# Designing a nanobody against a Paenibacillus protein kinase

This site poses a problem of mixed charge. Acidic side chains crowd a loop and a strand, arginines lie close by, and a few nonpolar surfaces sit among them. A binder has to pair with charged groups while fitting around the rest.

The target is a serine/threonine protein kinase from Paenibacillus, possibly just one domain of it: MEMFHFRGTADVIIARQRGRDIAKAIGFGLVDQTIVAYIISELAVKLHSPLSGRGYMVIRTIAGCREESKLGIEVRLFDQFHGLSRVQVSSLEKLVDDMDVIRDRAHGTVMTFRKWLVSPLHID

The starting binder is a 116-residue nanobody: EVQLQASGGGLVQAGGSLRLSCAASRSISFSGRRGWYRQAPGKQRELVASIYINGRAYYPDSVKGRFAISRDNAENTVYLQMNSLKPEDTAVYYCNTRNANYNDFWGQGTQVTVSS

Folding the sequences together gives this model.
């Protein structure tokens, strides 16, 4: 699990590269690694402008459900003040397997994005 | 709170088709994964189909090629098209949604009976 605060554009580059490295490490192919990096960049840019250290991103590997036995990557955004909405990230729906937006008056908006590795057994 | 309403079950002859639907209540939390499960008398509940927010689907071998899951995210509804039904498909069918925190929400079941 890795946490990223966005105080400048260098933080976006670091998070994107780390997400790509994690995706590669768990076995995503080049296309999916690029998609993961793109998702992270898009989300980080939305949290960055105007950033003052108020939002953050968590990137982690996840284990799948009991019936499907999947590995994946999860990106979570915690946006306390800017009120990001599902509409602002709706273009990502086609690129991810899971997407959820939870709004809480006390804790802000939490957005969750997941991409599941297709089991190698299903390919062949 | 999310409440799931499953419908479309009934009695059908072997070889026939049914389409199940499952609407969620208002208050949409798009859990990424939606699913259909079934439970026959004396057996454990088993996964029949699952679908992710991007439309990617999973099927066990017992129904692959015969069943098709789809979703309408705007209407917060999932569907299960069941073709070439066999008597062994007889079961109560349940729809499921899973939120970002892995909490499962279940609908009331709908009976599907396939006569020989």

All structures and binding effects here are computed, not measured. Numbering runs sequentially along each chain rather than following an antibody scheme. Each variant is built on and compared with the template, the best design so far.

## S31R and Y52F

Binder S31 in CDR1 grazes the target's D100. Y52 in CDR2 hydrogen-bonds to target E68 and K70 and rests against D97 and W116. What happens when they become arginine and phenylalanine?

Result: Predicted binding is improved, and this variant becomes the template. R31 forms a salt bridge with target E93 and a backbone hydrogen bond with M99, despite nearby R86. F52 loses the hydroxyl's bonds but lies against target E68, D97, W116 and V118. Either mutation could be responsible.

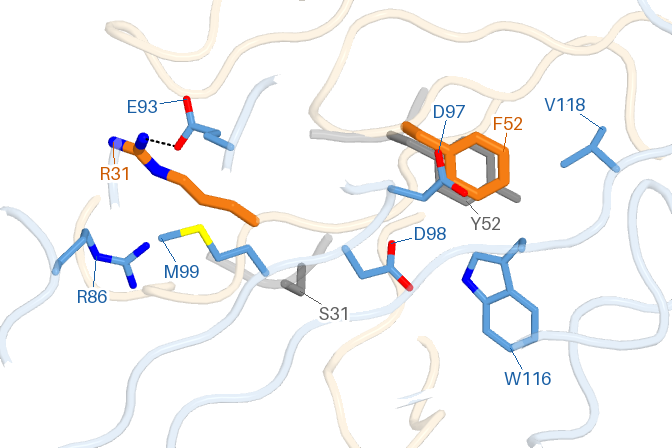
S31R and Y52F (old side chains gray, new ones orange) are shown with target residues in blue, including E93, M99, D97 and W116. Throughout, dashed lines are the polar contacts of just the one model drawn; some don't hold up in repeat predictions, and the text doesn't count them.

## R56M and Y58N

In CDR2, R56 pairs with target D97, hydrogen-bonds to the W116 backbone and touches V118 and I123. Y58 leans on target E68 and L121. How do methionine and asparagine compare?

Result: Computed binding goes down sharply, and the template stays. The variant has no reliable placement. Losing the charge, the ring or both may explain this.

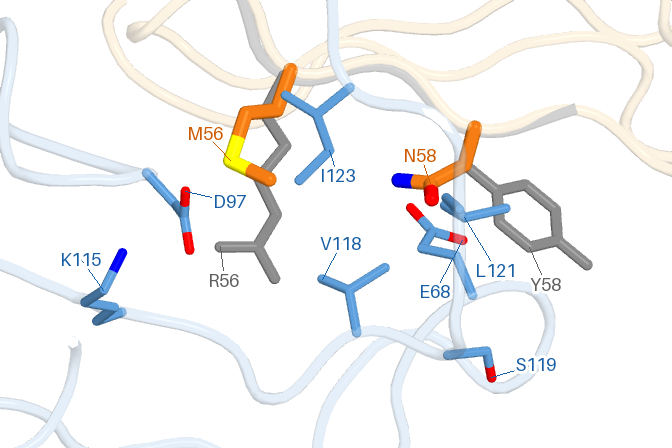
R56M and Y58N are overlaid on the template's pose near target E68, D97, V118 and L121.

## N101L

Binder N101 in CDR3 hydrogen-bonds to the target's R76. What does a similarly sized leucine do?

Result: The mutation is predicted to be strongly deleterious and is dropped. No dependable complex emerges, perhaps because leucine cannot accept a hydrogen bond from arginine.

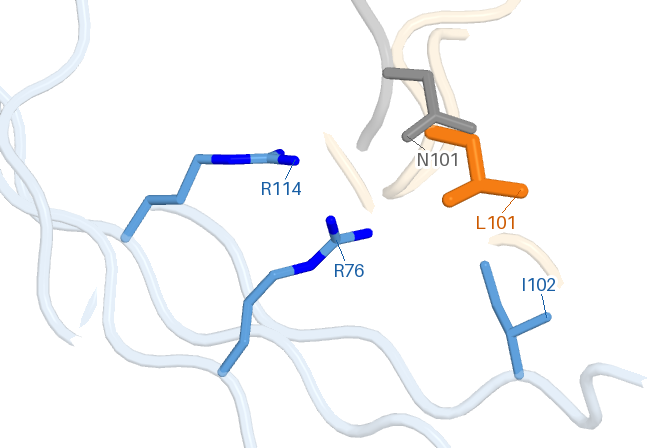
N101L is shown with target R76, I102 and R114.

## F52K

The binder's F52 sits against target E68, D97, W116 and V118. How does lysine fare among these acidic and nonpolar neighbors?

Result: Predicted binding is much weaker, so F52 stays. The binding mode becomes uncertain. Since tyrosine and phenylalanine both fit, a flat ring probably matters more here than positive charge.

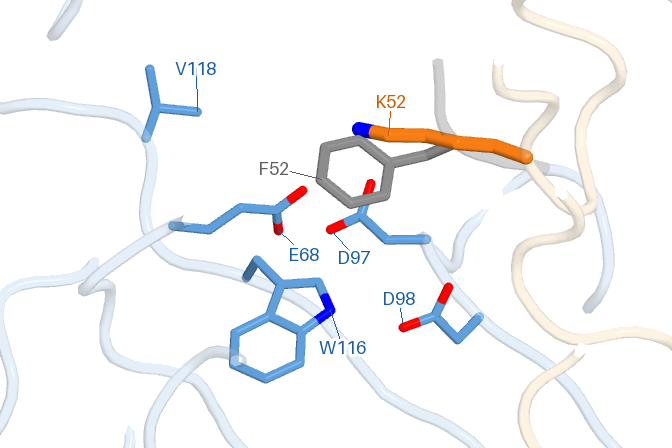
F52K is shown with target E68, D97, W116 and V118.

## Y58Q

Binder Y58 contacts target E68 and L121. What follows from a flexible, polar glutamine?

Result: This mutation is predicted to impair binding and is not kept. Q58 only brushes target K70. Binder R33 and L47 lose contacts with target E67, and S50 loses its bond to E68, suggesting that tyrosine steadies this patch.

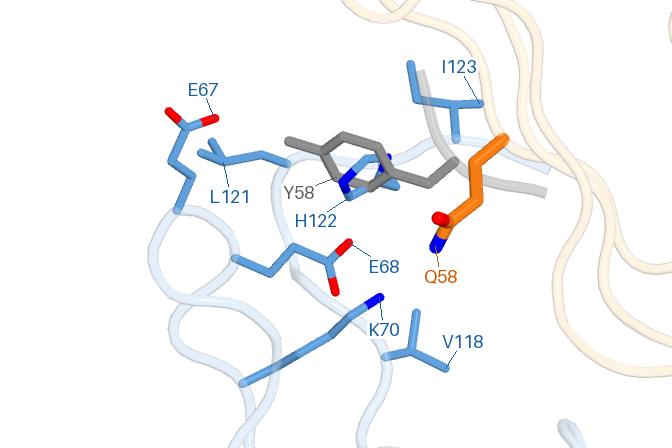
Y58Q is shown with target E67, E68, K70 and L121.

## R31P

Binder R31 pairs with target E93, lies near R86 and bonds backbone to backbone with M99. What is the effect of proline?

Result: Computed binding goes down steeply, and R31 remains. The nanobody finds no well-defined position. Proline lacks both the charge and the backbone NH, and it may also distort CDR1.

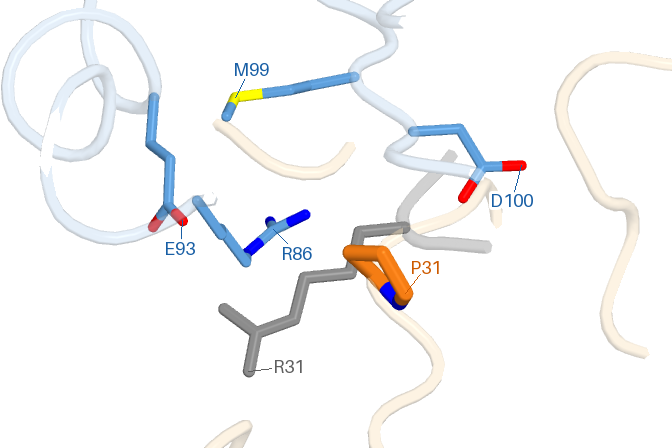
R31P is shown with target R86, E93, M99 and D100.

## S50R and A100Q

S50 in CDR2 hydrogen-bonds to target E68. A100 in CDR3 touches target D100 and bonds through its backbone to R114. What do the longer arginine and glutamine bring?

Result: Predicted binding is greatly reduced, and neither is retained. The complex cannot be placed reliably. Crowding at either position is a plausible cause.

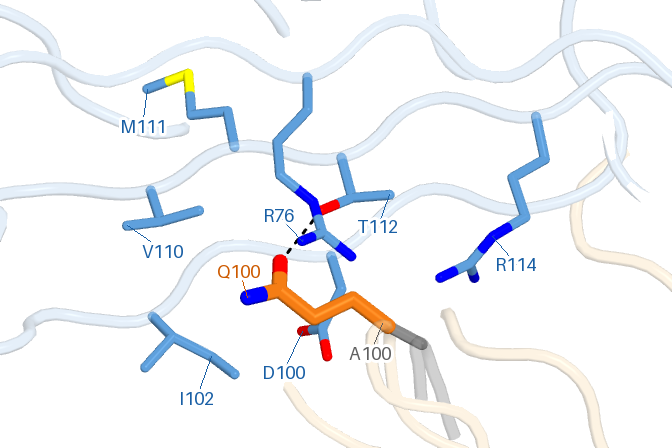
A100Q is shown with target R76, D100, T112 and R114.

## I53T and Y58V

I53 in CDR2 nestles against target E93, V96 and D97, pairing backbones with D97. Binder Y58 meets target E68 and L121. How do the smaller threonine and valine perform?

Result: The pair is predicted to be highly deleterious, leaving the template as it is. No trustworthy arrangement appears. Both mutations remove packing surface, but their effects cannot be separated.

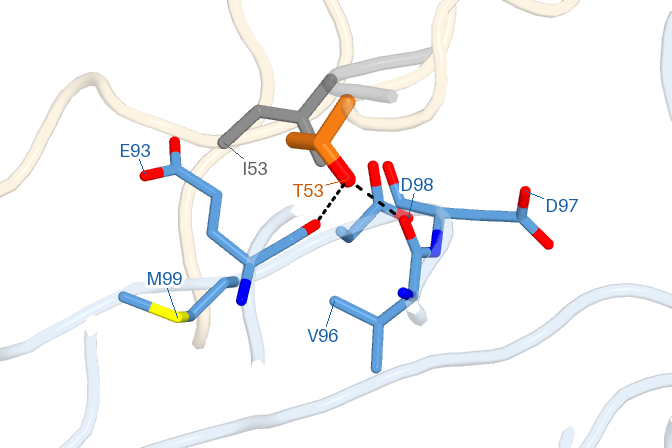
I53T is shown with target E93, V96, D97 and M99.

## N54I and N101H

N54 in CDR2 touches target K94 and V96 and hydrogen-bonds to D97 and the V96 backbone. Binder N101 bonds to target R76. What if isoleucine and histidine take their places?

Result: Predicted binding is far weaker, and both asparagines stay. The docking is uncertain. Isoleucine's side chain cannot hydrogen-bond and histidine changes the bonding geometry, so either may contribute.

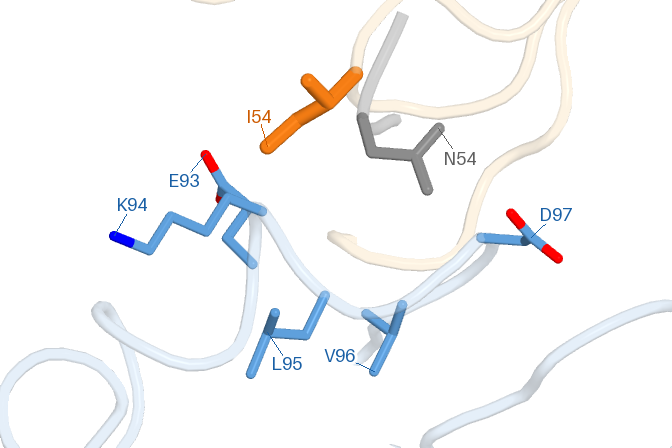
N54I is overlaid on the template's pose near target K94, V96 and D97.

## Y58H

The binder's Y58 rests on target E68 and L121. How does histidine's smaller ring compare?

Result: Computed binding goes down, so tyrosine remains. H58 makes no lasting contact. Binder R33 and Y37 lose their bonds to target E67, though I53 gains contact with D98. A ring alone seems insufficient.

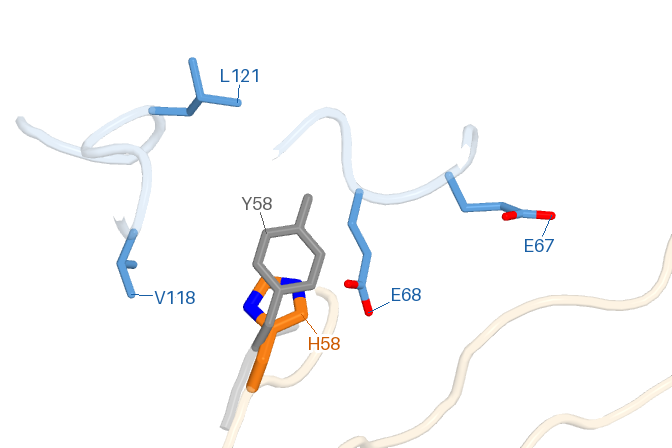
Y58H is shown with target E67, E68, V118 and L121.

## Y59I

Y59 in CDR2 has no persistent contact with the target. What does isoleucine do here?

Result: The mutation is predicted to be beneficial and joins the template. I59 just brushes target L121 and I123. Binder N96 gains a hydrogen bond to target R66, while Y102 loses contact with W116. These contacts do not clearly explain the gain.

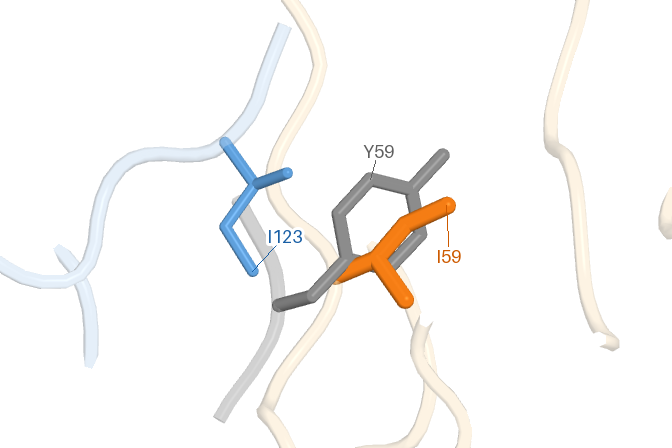
Y59I is shown with target I123.

## F30K and R98E

F30 in CDR1 lies against target D98 and D100, bonding to the latter through its backbone. R98 in CDR3 rests on the like-charged target R66. What comes of lysine and glutamate, each opposite in charge to those neighbors?

Result: Predicted binding is sharply reduced, and the variant is set aside. Binder E98 forms a salt bridge with target R66, but K30 has no stable contact, and binder N96 loses its bond to R66. The new charge pair apparently cannot offset the losses.

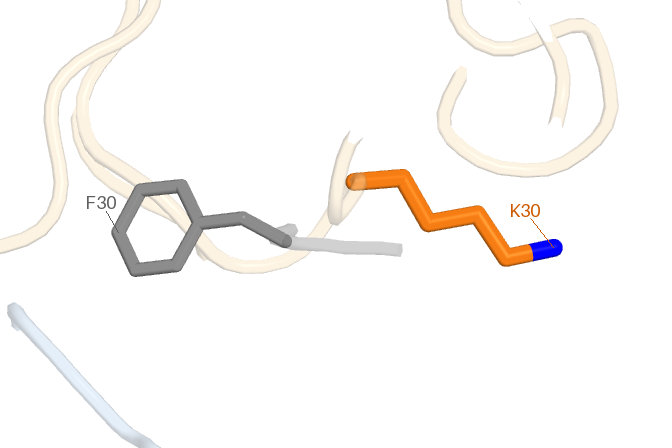
F30K is shown with the template overlaid on the variant's pose and no target residue near enough to draw.

## Y58W and N99S

Binder Y58 touches target E68 and L121, while N99 in CDR3 skims target R114. How do tryptophan and serine fare?

Result: Together they are predicted to impair binding and are not adopted. W58 contacts target E67 and E68 but not L121, and S99 still skims R114. Binder Y102 regains contact with target W116. The larger ring may fit less well, though serine could also contribute.

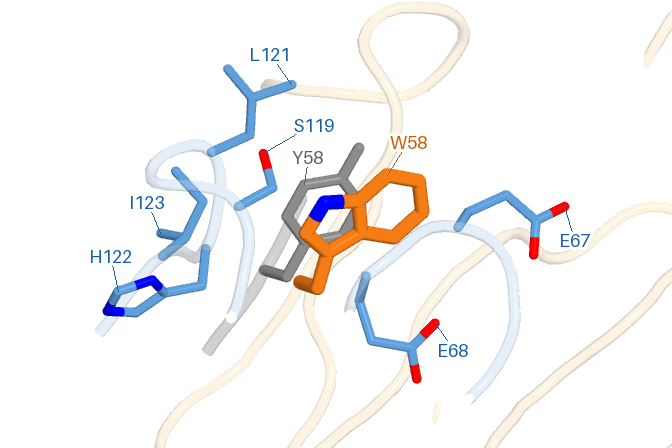
Y58W is shown with target E67, E68, L121 and H122.

## R33K and S50T

R33 in CDR1 forms salt bridges with target E67 and E68, touches R66 and bonds through its backbone to D98. Binder S50 also bonds to target E68. What do the chemically similar lysine and threonine do?

Result: Computed binding goes down a long way, so the template holds. No convincing complex forms in the model. Lysine may not span both glutamates, or threonine's methyl group may crowd the site.

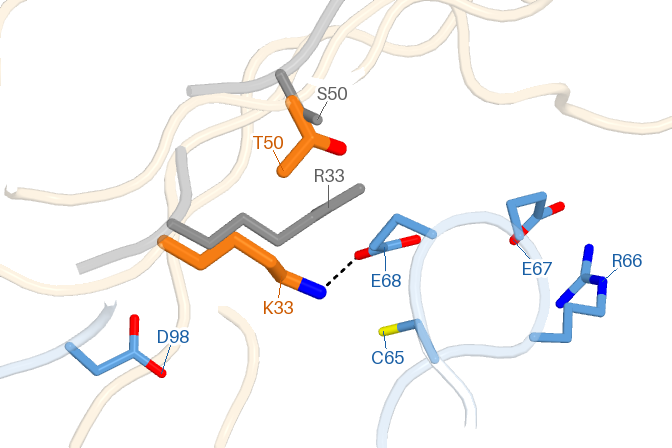
R33K and S50T are shown with target R66, E67, E68 and D98.

## Y102F

Y102 in CDR3 makes only glancing contact with target I62, A63 and R114. What happens without its hydroxyl?

Result: Predicted binding is stronger, and F102 enters the template. It settles against target R114 and W116, probably because the less polar ring fits there more easily. Binder Y37 gains packing against target E67, while F52 loses contact with E68.

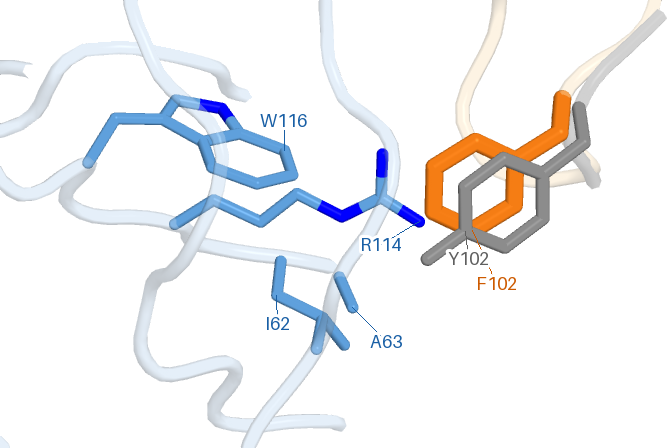
Y102F is shown with target I62, A63, R114 and W116.

## R56G

Binder R56 pairs with target D97, bonds to the W116 backbone and touches V118. What does glycine change?

Result: The mutation is predicted to be severely deleterious and is discarded. The nanobody adopts a different pose, with G56 making no lasting contact. Arginine likely helps fix the orientation.

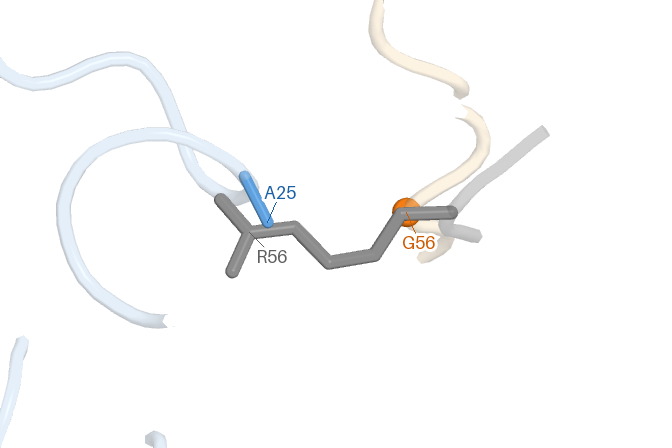
R56G is shown near target A25, with the template overlaid on the variant's pose.

## What the target wants from a binder

The best design carries S31R, Y52F, Y59I and Y102F. Its interface is modelled with confidence, and its predicted binding is much stronger than at the start.

Its sequence is: EVQLQASGGGLVQAGGSLRLSCAASRSISFRGRRGWYRQAPGKQRELVASIFINGRAYIPDSVKGRFAISRDNAENTVYLQMNSLKPEDTAVYYCNTRNANFNDFWGQGTQVTVSS

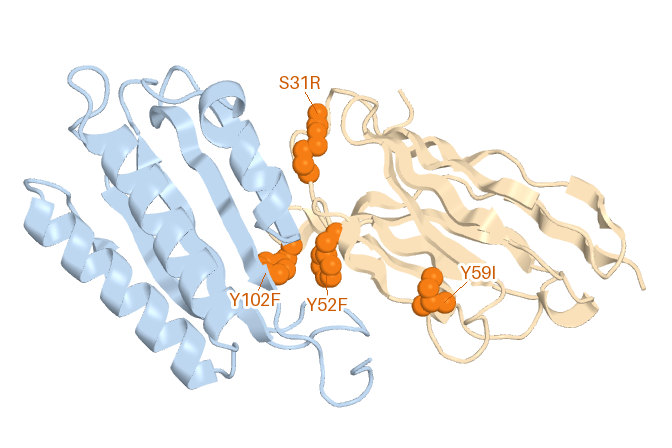
The final complex shows the target in pale blue, the binder in pale orange and the mutated side chains as orange spheres.

The predictions favor arginines at binder positions 33 and 56, facing the target's acidic E67, E68 and D97. They favor phenylalanines at 52 and 102 against target W116, tyrosine at 58 beside target E68, and isoleucine at 59, for unclear reasons. Binder R31 keeps its backbone bond to target M99, although its salt bridge is absent from the final model. Asparagine is preferred at 101, even though its bond to target R76 is also absent there.

Binder F30 and I53 supply packing, S50 and N54 supply hydrogen bonds, and the small A100 lies against target D100 and T112. These positions, like 33, change only in paired mutations, so their individual requirements are less certain.

The predictions disfavor proline at 31, leucine at 101, and removing the side chain at 56 or the tyrosine at 58. They also disfavor trading the ring at 52 for a charge merely because acidic residues are near.